Target, a DUF5675 domain-containing protein from Pseudomonadota: MIKLLLETKTIPGVATFGQLFVNGRHFAYSLELEWVNNAKNISCIPAGTYDLRWHSSPKFGMVLALYNLNLGVTLNGNSQRTYVYFHAGNTTADTTGCILLGKSWNPNLWGLDDSDTAIKEFYRLVDNNPGVTLEIKRL

Starting minibinder: QKELLEKLNNEEEMKELREQVEKLKEKIYNDENMEEIFDEGAKIYKKLREVAKEAKDEEQIEEFKEIEKEVNKAMFEVLIDFLKRQ

The two are predicted to dock like this:
């Protein structure tokens, strides 16, 4: 079974930046909002281990959603965070709490490059490894 | 007049921003605690946003953008180095 690890560091006032590792090897770069006490629409989600579930998003189509009931991140309307996905986007303007992936950094925008490719590769990886979980580590 | 006063205020804000950038570079050079480096960078970004909203002169706007690029490069190098050591 493959091991997925997202290791991140928040730069206050800017965003949360990270790397996604597959079995300890670099797979993609990541971008999220900064940590603001898990507040809906303005914060990244908590550190921990998440299930990855396919979900049909009206805006993005089929996406991978993060799920952990104990951390309050779910696919229903009664938890602190709902409908948090991995999806395409290159800057924090493209997210209200979801995780963006990219093939490289874009330091001019504090963002990512080629998010569409990175996301499609990640979706294929997870589709080929059903039941895999993701650990998120906030450094 | 009002336009002249705004331009002079923006020049003073520019000077303060450049001083903050030099402080940031000094913290990086001295290999200070990464959280302190990021905190200094965050103060600079907050100031940049405040000043940029008031700037109307195209040359001053470009100067603010150049300062932002300089800070981005410095902060990004610190971030990349940190993430690679993990």
């Amino acid at each position: 079974m493959i091991k997925l690890l997202l290791e991140t560091k928040t730069i206050p006032g800017v965003a949360t930046f990270g790397q996604l590792f597959v079995n300890g090897r670099h797979f993609a770069y990541s971008l999220e909002l900064e940590w603001v006490n898990n507040a809906k629409n303005i914060s990244c989600i908590p550190a921990g281990t998440y299930d990855l579930r396919w979900h049909s998003s009206p805006k993005f189509g089929m996406v991978l959603a993060l799920y952990n009931l104990n951390l309050g991140v779910t696919l229903n309307g009664n938890s602190q965070r709902t409908y948090v996905y991995f999806h395409a986007g290159n800057t924090t303007a493209d997210t209200t709490g979801c995780i963006l992936l990219g093939k490289s950094w874009n330091p001019n925008l504090w963002g990512l490059d080629d998010s569409d490719t990175a996301i499609k590769e990640f979706y294929r990886l997870v589709d080929n490894n059903p039941g895999v979980t993701l650990e998120i580590k906030r450094l | 007049q009002k336009e002249l006063l705004e331009k002079l205020n923006n020049e003073e804000e520019m000077k303060e921003l450049r001083e903050q950038v030099e402080k940031l570079k000094e913290k990086i050079y001295n290999d200070e605690n990464m959280e302190e480096i990021f905190d200094e960078g965050a103060k600079i970004y907050k100031k940049l946003r405040e000043v940029a909203k008031e700037a109307k002169d195209e040359e001053q706007i470009e100067e603010f953008k150049e300062i932002e690029k300089e800070v981005n490069k410095a902060m990004f190098e610190v971030l990349i180095d940190f993430l690679k050591r993990q």

All structures and outcomes here came from computational prediction, and none was measured in an experiment.

## Variant 1

Glu35→Leu with Met75→Asp gave a far poorer predicted binder, with no reliable pose. In the parent, Glu35 on helix 2 formed a salt bridge with target Lys9, and Met75 on helix 3 rested against target Trp110. Losing the charge pair and placing a carboxylate against an aromatic ring could each have been costly.

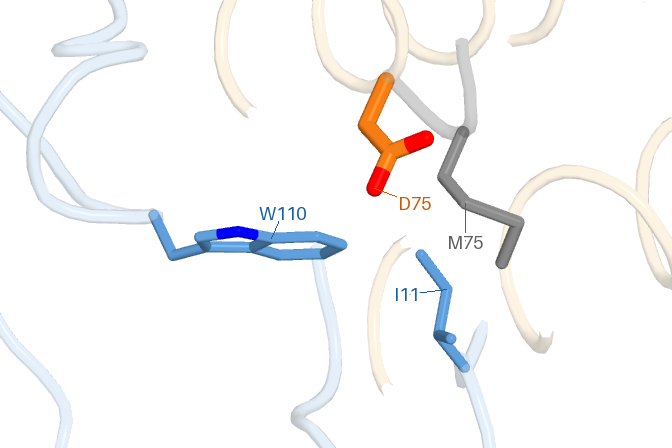
Met75→Asp near target Ile11 and Trp110, with the old side chain gray, the new one orange and target residues blue. Here and below, any dashes link polar atoms that lie close in one sampled model; some don't hold up in repeat predictions, and the text doesn't count them.

## Variant 2

With Met75→Trp and Leu79→Asn, predicted affinity was much lower, and the binder could not be placed with confidence. Leu79 had lain against target Lys9, Ile11 and Phe17, a largely nonpolar surface ill suited to an amide. The bulky tryptophan may also have crowded target Trp110.

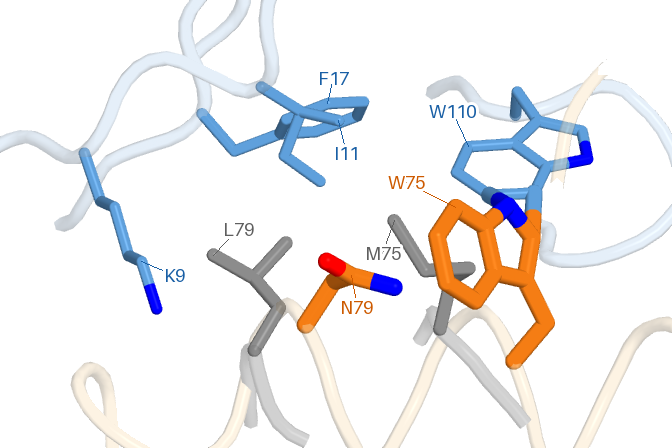
Leu79→Asn and Met75→Trp with target Lys9, Ile11, Phe17 and Trp110.

## Variant 3

Ala42→Ser and Lys69→Arg made a far better predicted binder, which became the parent. Ala42 had only grazed target Pro12, whereas serine hydrogen-bonded to its backbone. Arg69 reached target Asn108, where lysine had made no lasting contact, and binder Lys46 settled against target Gly13. Either mutation may have helped engage these loops.

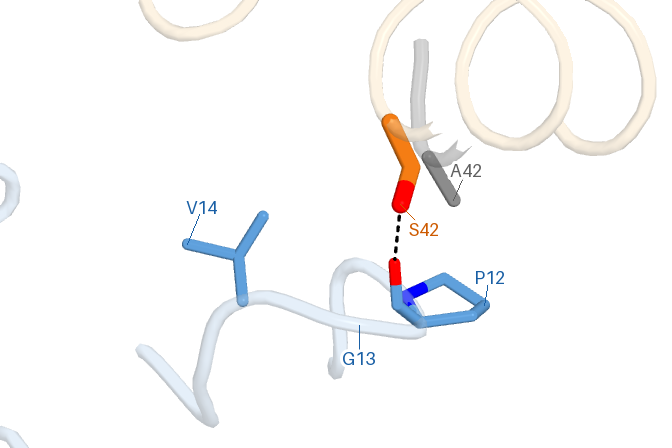
Ala42→Ser beside target Pro12, Gly13 and Val14.

## Variant 4

Asn72→Leu plus Phe76→Ala lowered predicted affinity sharply and left no dependable pose. Asn72 had hydrogen-bonded to target Trp110 and the Pro107 backbone, while Phe76 had contacted target Phe17, Trp105, Pro107 and Trp110. Stripping the ring from this aromatic cluster was a plausible cause, though the mutation at 72 could have contributed.

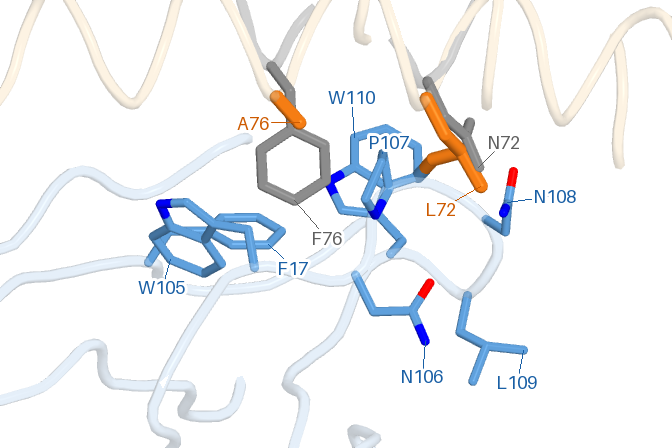
Asn72→Leu and Phe76→Ala with target Phe17 and the stretch from Trp105 to Trp110.

## Variant 5

Predicted affinity rose with Ile80→Asp and Leu83→Phe, and both were kept. Asp80 replaced simple packing on target Trp105 with hydrogen bonds to it and to Gln19. Leu83 had only brushed the target's strands, but the broader phenylalanine lay against Glu7, Thr8, Lys9, Phe17, Gly18 and Gln19. Both polar pairing and fuller surface coverage probably suited this end of helix 3.

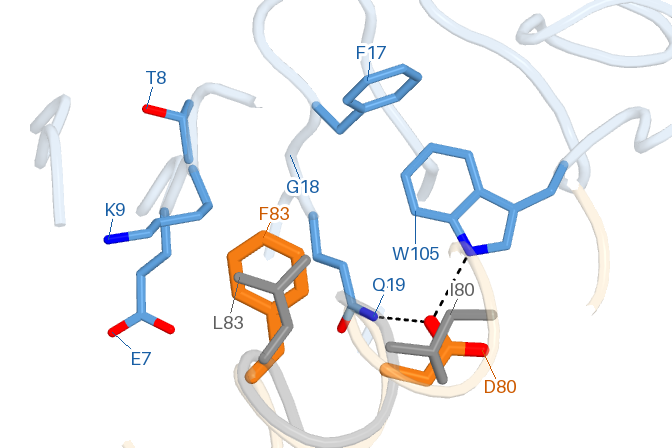
Leu83→Phe and Ile80→Asp with target Glu7 to Lys9, Phe17 to Gln19, and Trp105.

## Variant 6

The variant carrying Phe38→Leu and Leu79→Pro was a much poorer predicted binder, without a credible pose. Both original residues had covered target Lys9 and Ile11. Proline lacks the backbone NH that a helix needs, so it may have distorted helix 3, obscuring any effect of the smaller residue at 38.

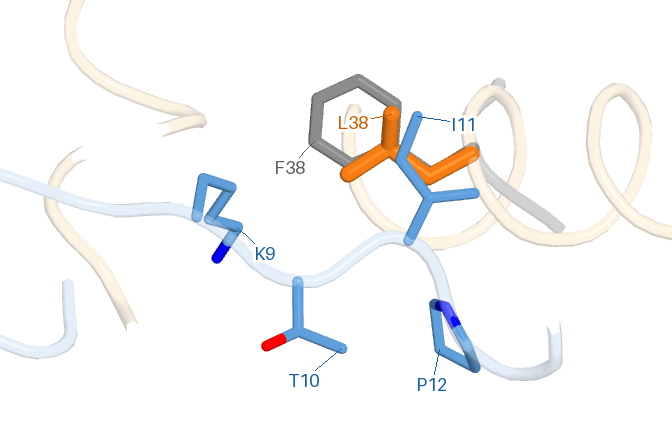
Phe38→Leu, laid onto the parent's pose, near target Lys9 to Pro12.

## Variant 7

Ser42→Gly together with Lys46→Gln yielded a better predicted binder and a new parent. Glycine gave up the hydrogen bond to target Pro12 and only skimmed that region, while Gln46 touched target Gly13 as lysine had. The contacts did not explain the gain, but the serine's bond was evidently dispensable here.

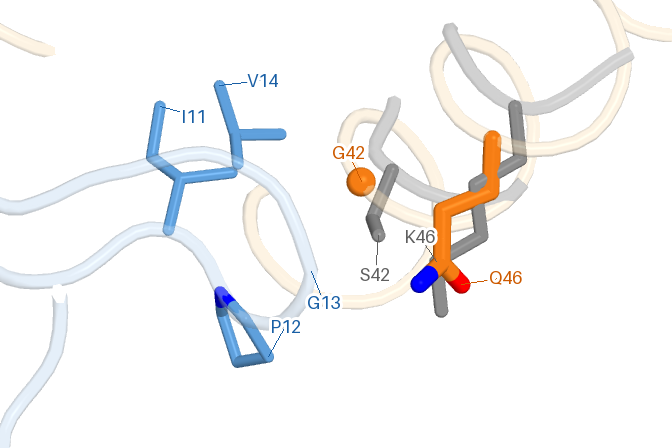
Ser42→Gly and Lys46→Gln alongside target Ile11 to Val14.

## Variant 8

After Phe38→Ile and Phe83→Ser, predicted affinity was far lower. Ile38 still met target Lys9 and Ile11, but Ser83 scarcely reached the strands that phenylalanine had covered. Binder Arg69 also lost its hydrogen bond to target Asn108. The lost packing at 83 seemed the likelier cause.

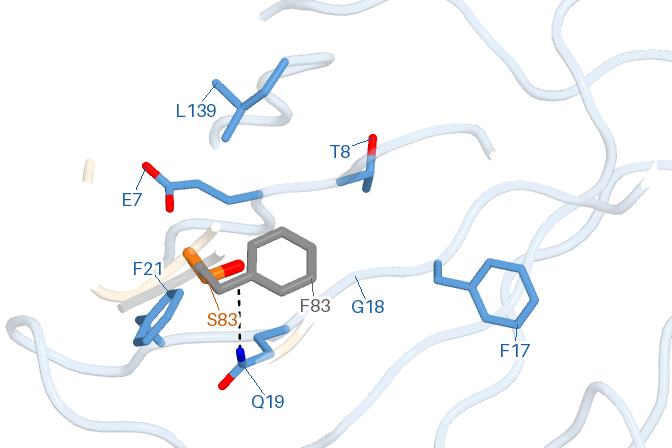
Phe83→Ser with target Glu7, Thr8, Phe17 to Gln19, Phe21 and Leu139.

## Variant 9

Glu35→Asp left predicted affinity about the same, and the parent was retained. The shorter acid kept the salt bridge with target Lys9, suggesting that either length could serve.

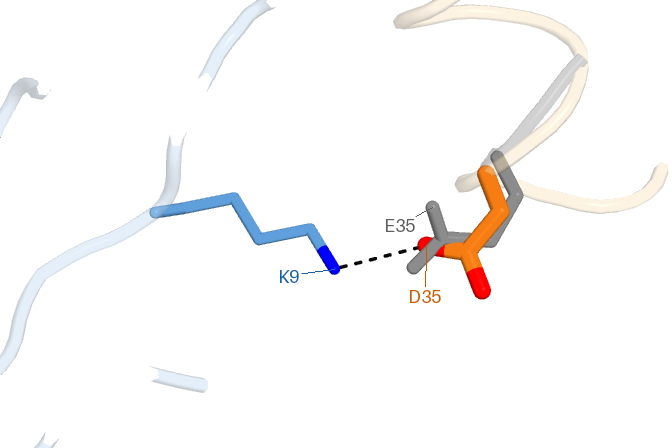
Glu35→Asp opposite target Lys9.

## Variant 10

Met14→Ala with Phe83→Leu produced a poorer predicted binder. Position 14, on helix 1, had no steady contact in either form. Leu83 kept much of the strand packing but lost target Lys9. Binder Phe38 also left target Ile11, and binder Arg69 and Asn72 lost hydrogen bonds to target Asn108 and Leu109, respectively, hinting at a small shift in pose.

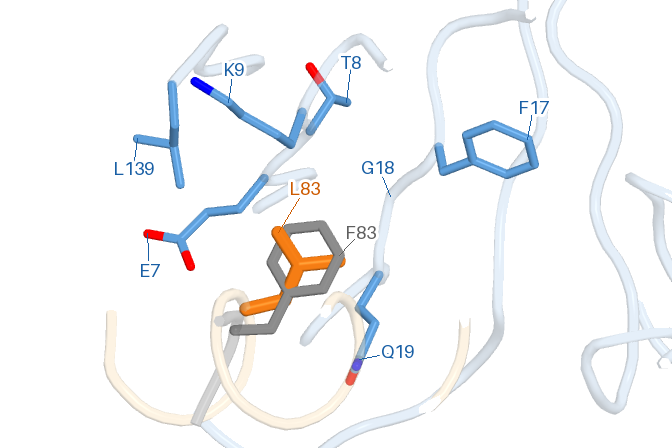
Phe83→Leu with target Glu7 to Lys9, Phe17 to Gln19, and Leu139.

## Variant 11

Phe76→Trp was essentially neutral for predicted affinity and was not adopted. Tryptophan stayed against target Phe17, Trp105 and Trp110 and hydrogen-bonded to the Asn106 backbone. Both it and binder Asn72 lost target Pro107, while binder Glu68 and Val71 gained target Trp110. These exchanges may have cancelled out.

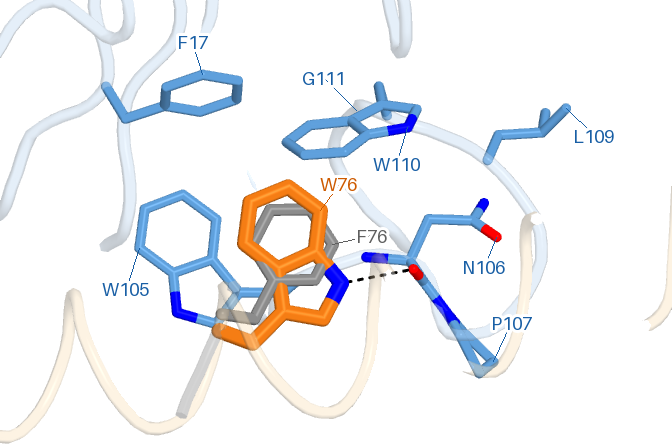
Phe76→Trp among target Phe17, Trp105 to Pro107, and Leu109 to Gly111.

## Variant 12

Combining Glu68→Val and Phe83→Tyr gave a far poorer predicted binder. Position 68 was marginal to the interface before and after. Tyr83 hydrogen-bonded to the target backbone at Glu7, Lys9, Phe17 and Gly18, but no longer packed against Lys9, and binder Phe38, Arg69 and Asn72 each lost contact area or bonding. Accommodating the hydroxyl may have displaced the binder, although valine's share was unknown.

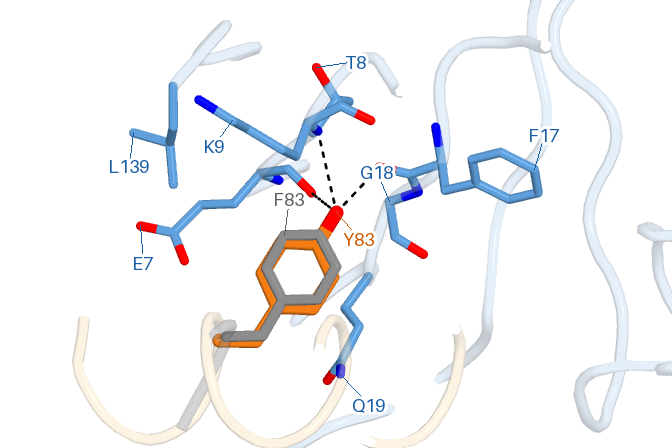
Phe83→Tyr against target Glu7 to Lys9, Phe17 to Gln19, and Leu139.

## Variant 13

Arg69→Gly and Phe83→Leu made little difference to predicted affinity, so the parent stood. Glycine abandoned target Asn108. Leu83 lost target Glu7 and Lys9 but, along with binder Leu79, reached target Trp105, perhaps in compensation. Arginine thus appeared nonessential, and comparison with variant 10 suggested that leucine's effect at 83 depended on its context.

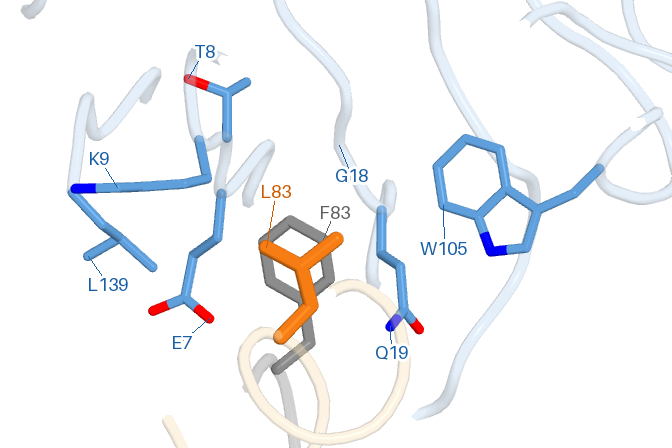
Phe83→Leu with target Glu7 to Lys9, Gly18, Gln19, Trp105 and Leu139.

## Variant 14

Predicted affinity fell steeply with Tyr45→Lys and Phe76→Tyr. Lys45 still touched target Val14 and Trp110, but offered a flexible, charged chain in place of a ring. Tyr76 traded packing on target Pro107 and Trp110 for hydrogen bonds to the backbone of Asn106, Leu109 and Gly111. Either mutation could have weakened the nonpolar enclosure of target Trp110.

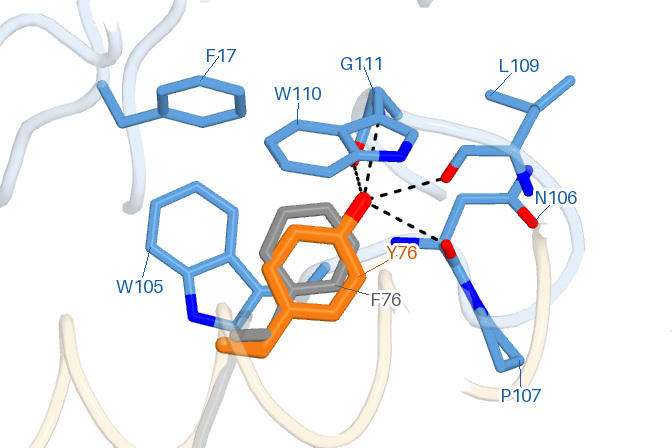
Phe76→Tyr among target Phe17, Trp105 to Pro107, and Leu109 to Gly111.

## Variant 15

Asn72→Ala made a better predicted binder and was carried forward. Alanine gave up hydrogen bonds to target Trp110 and the backbone of Pro107 and Leu109, yet still packed against Pro107 and Trp110. Binder Glu68 and Val71 now met target Trp110, and binder Tyr45 reached target Gly13. The small, helix-favoring residue probably allowed a closer fit without burying an amide.

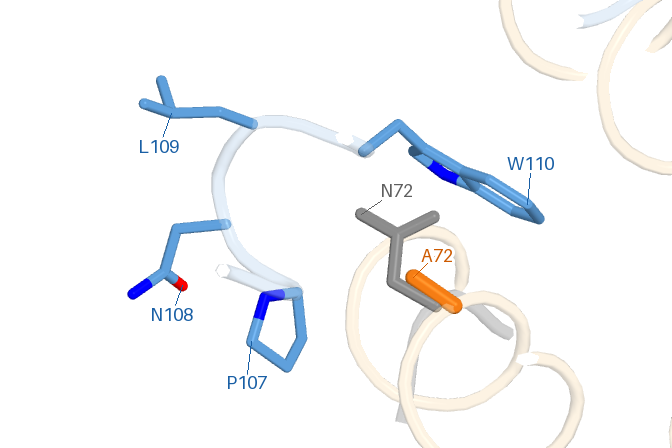
Asn72→Ala facing target Pro107 to Trp110.

## Variant 16

With Glu6→Lys and Lys73→Glu, predicted affinity held roughly level, and neither was kept. Position 6 stayed clear of the target, and Glu73 touched target Pro107 as lysine had, implying that charge mattered little there. Binder Tyr45 lost target Gly13 at no evident cost.

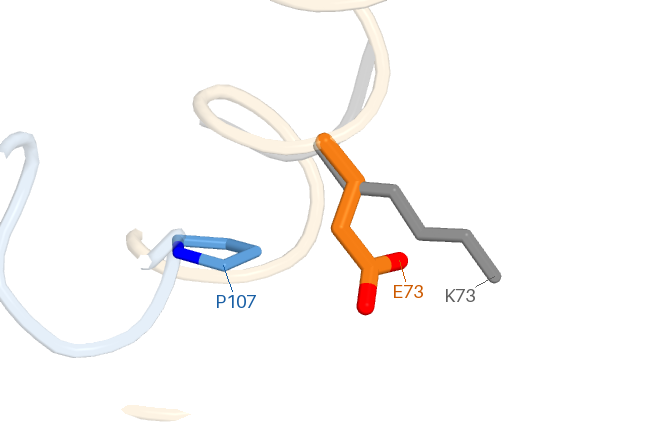
Lys73→Glu next to target Pro107.

## Variant 17

Phe76→Trp paired with Phe82→His was a poorer predicted binder. Trp76 preserved phenylalanine's partners, while the smaller, more polar His82 kept target Lys9 but lost Leu139. Binder Tyr45, Arg69 and Lys73 also shed loop contacts. Tryptophan's earlier neutrality pointed toward histidine, though that test had used a different parent.

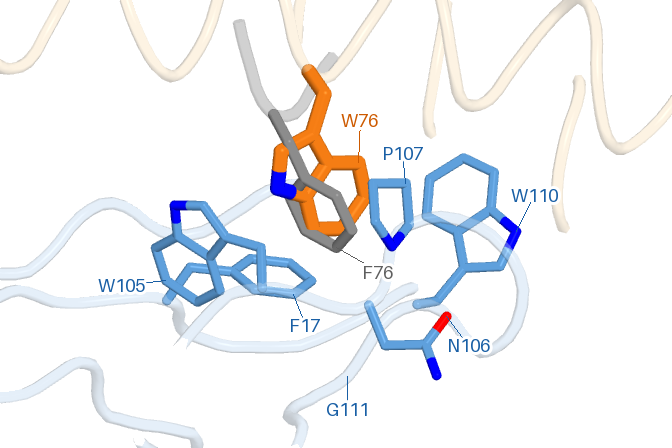
Phe76→Trp with target Phe17, Trp105 to Pro107, Trp110 and Gly111.

## Variant 18

Lys73→Glu and Met75→Ile gave a comparable predicted binder, leaving the parent in place. Glu73 again touched target Pro107, and Ile75 took over methionine's packing on target Ile11 and Trp110. Another medium-sized hydrophobic residue apparently sufficed.

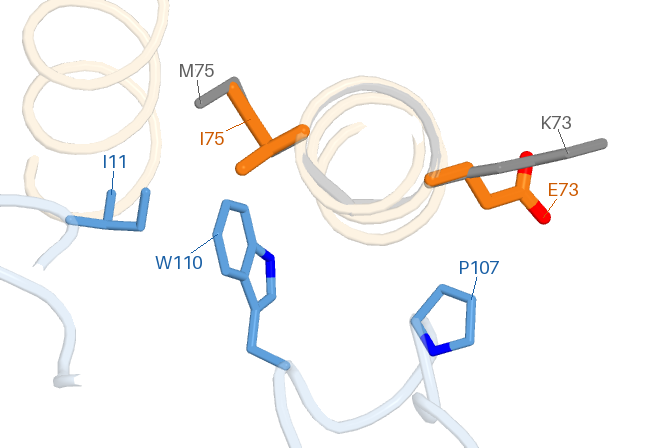
Met75→Ile and Lys73→Glu with target Ile11, Pro107 and Trp110.

## Variant 19

Leu4→Glu with Met14→Ala brought no appreciable change in predicted affinity and was set aside. Neither helix 1 position made steady contact with the target, before or after. This suggested that Met14→Ala alone was unlikely to explain the decline in variant 10.

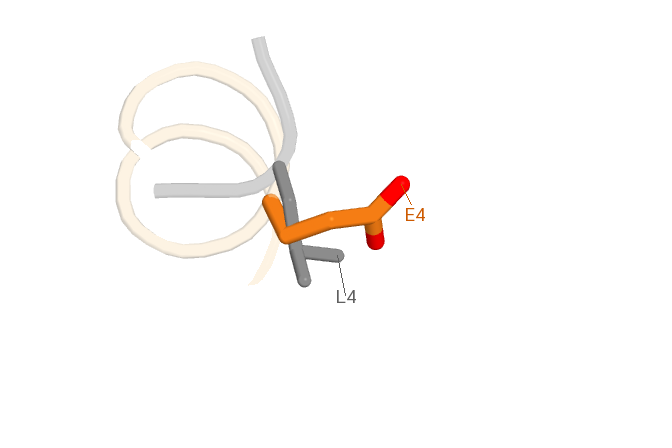
Leu4→Glu, with no target residue close enough to be drawn.

## What the predictions favored

The best design was variant 15: QKELLEKLNNEEEMKELREQVEKLKEKIYNDENMEEIFDEGGKIYQKLREVAKEAKDEEQIEEFKEIEREVAKAMFEVLDDFFKRQ

It differed from the start by Ala42→Gly, Lys46→Gln, Lys69→Arg, Asn72→Ala, Ile80→Asp and Leu83→Phe. It was a far better predicted binder, with a confidently modelled interface.

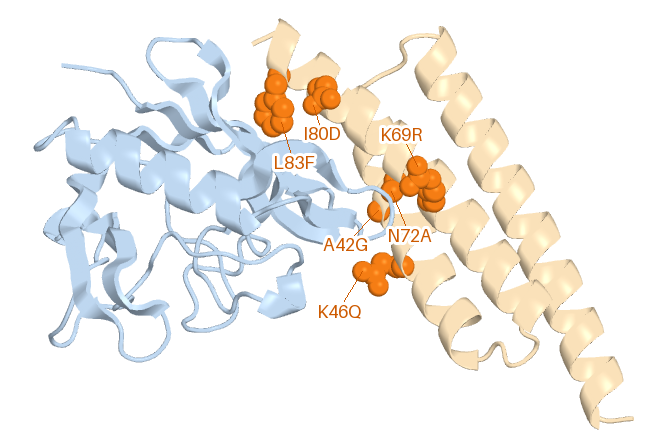
The final complex, with the target pale blue, the binder pale orange and side chains that differ from the start as orange spheres.

The predictions favored nonpolar packing from binder helices 2 and 3. Around target Trp110, this meant aromatic Tyr45, a small alanine at 72, and methionine or isoleucine at 75. Phe76 filled the neighboring aromatic cluster, where tryptophan was also tolerated. Binder Phe38 and Leu79 covered target Lys9 and Ile11, Phe82 reached target Leu139, and Phe83 lay across the strands near target Gly18.

Polar support came from an acid at binder 35 facing target Lys9, and from Asp80 bonding to target Gln19 and Trp105. The target's Pro12–Gly13 loop was best met by binder Gly42 and Gln46. Binder Arg69 was replaceable, and position 73 accepted either charge.

The predictions disfavored variants with polar residues at binder 45, 75, 79 or 82, proline within helix 3, or a very small residue or tyrosine at 76 or 83, although each of these came with a second mutation. Extra hydrogen bonds did not reliably raise predicted affinity, and they were best avoided where they displaced close nonpolar packing.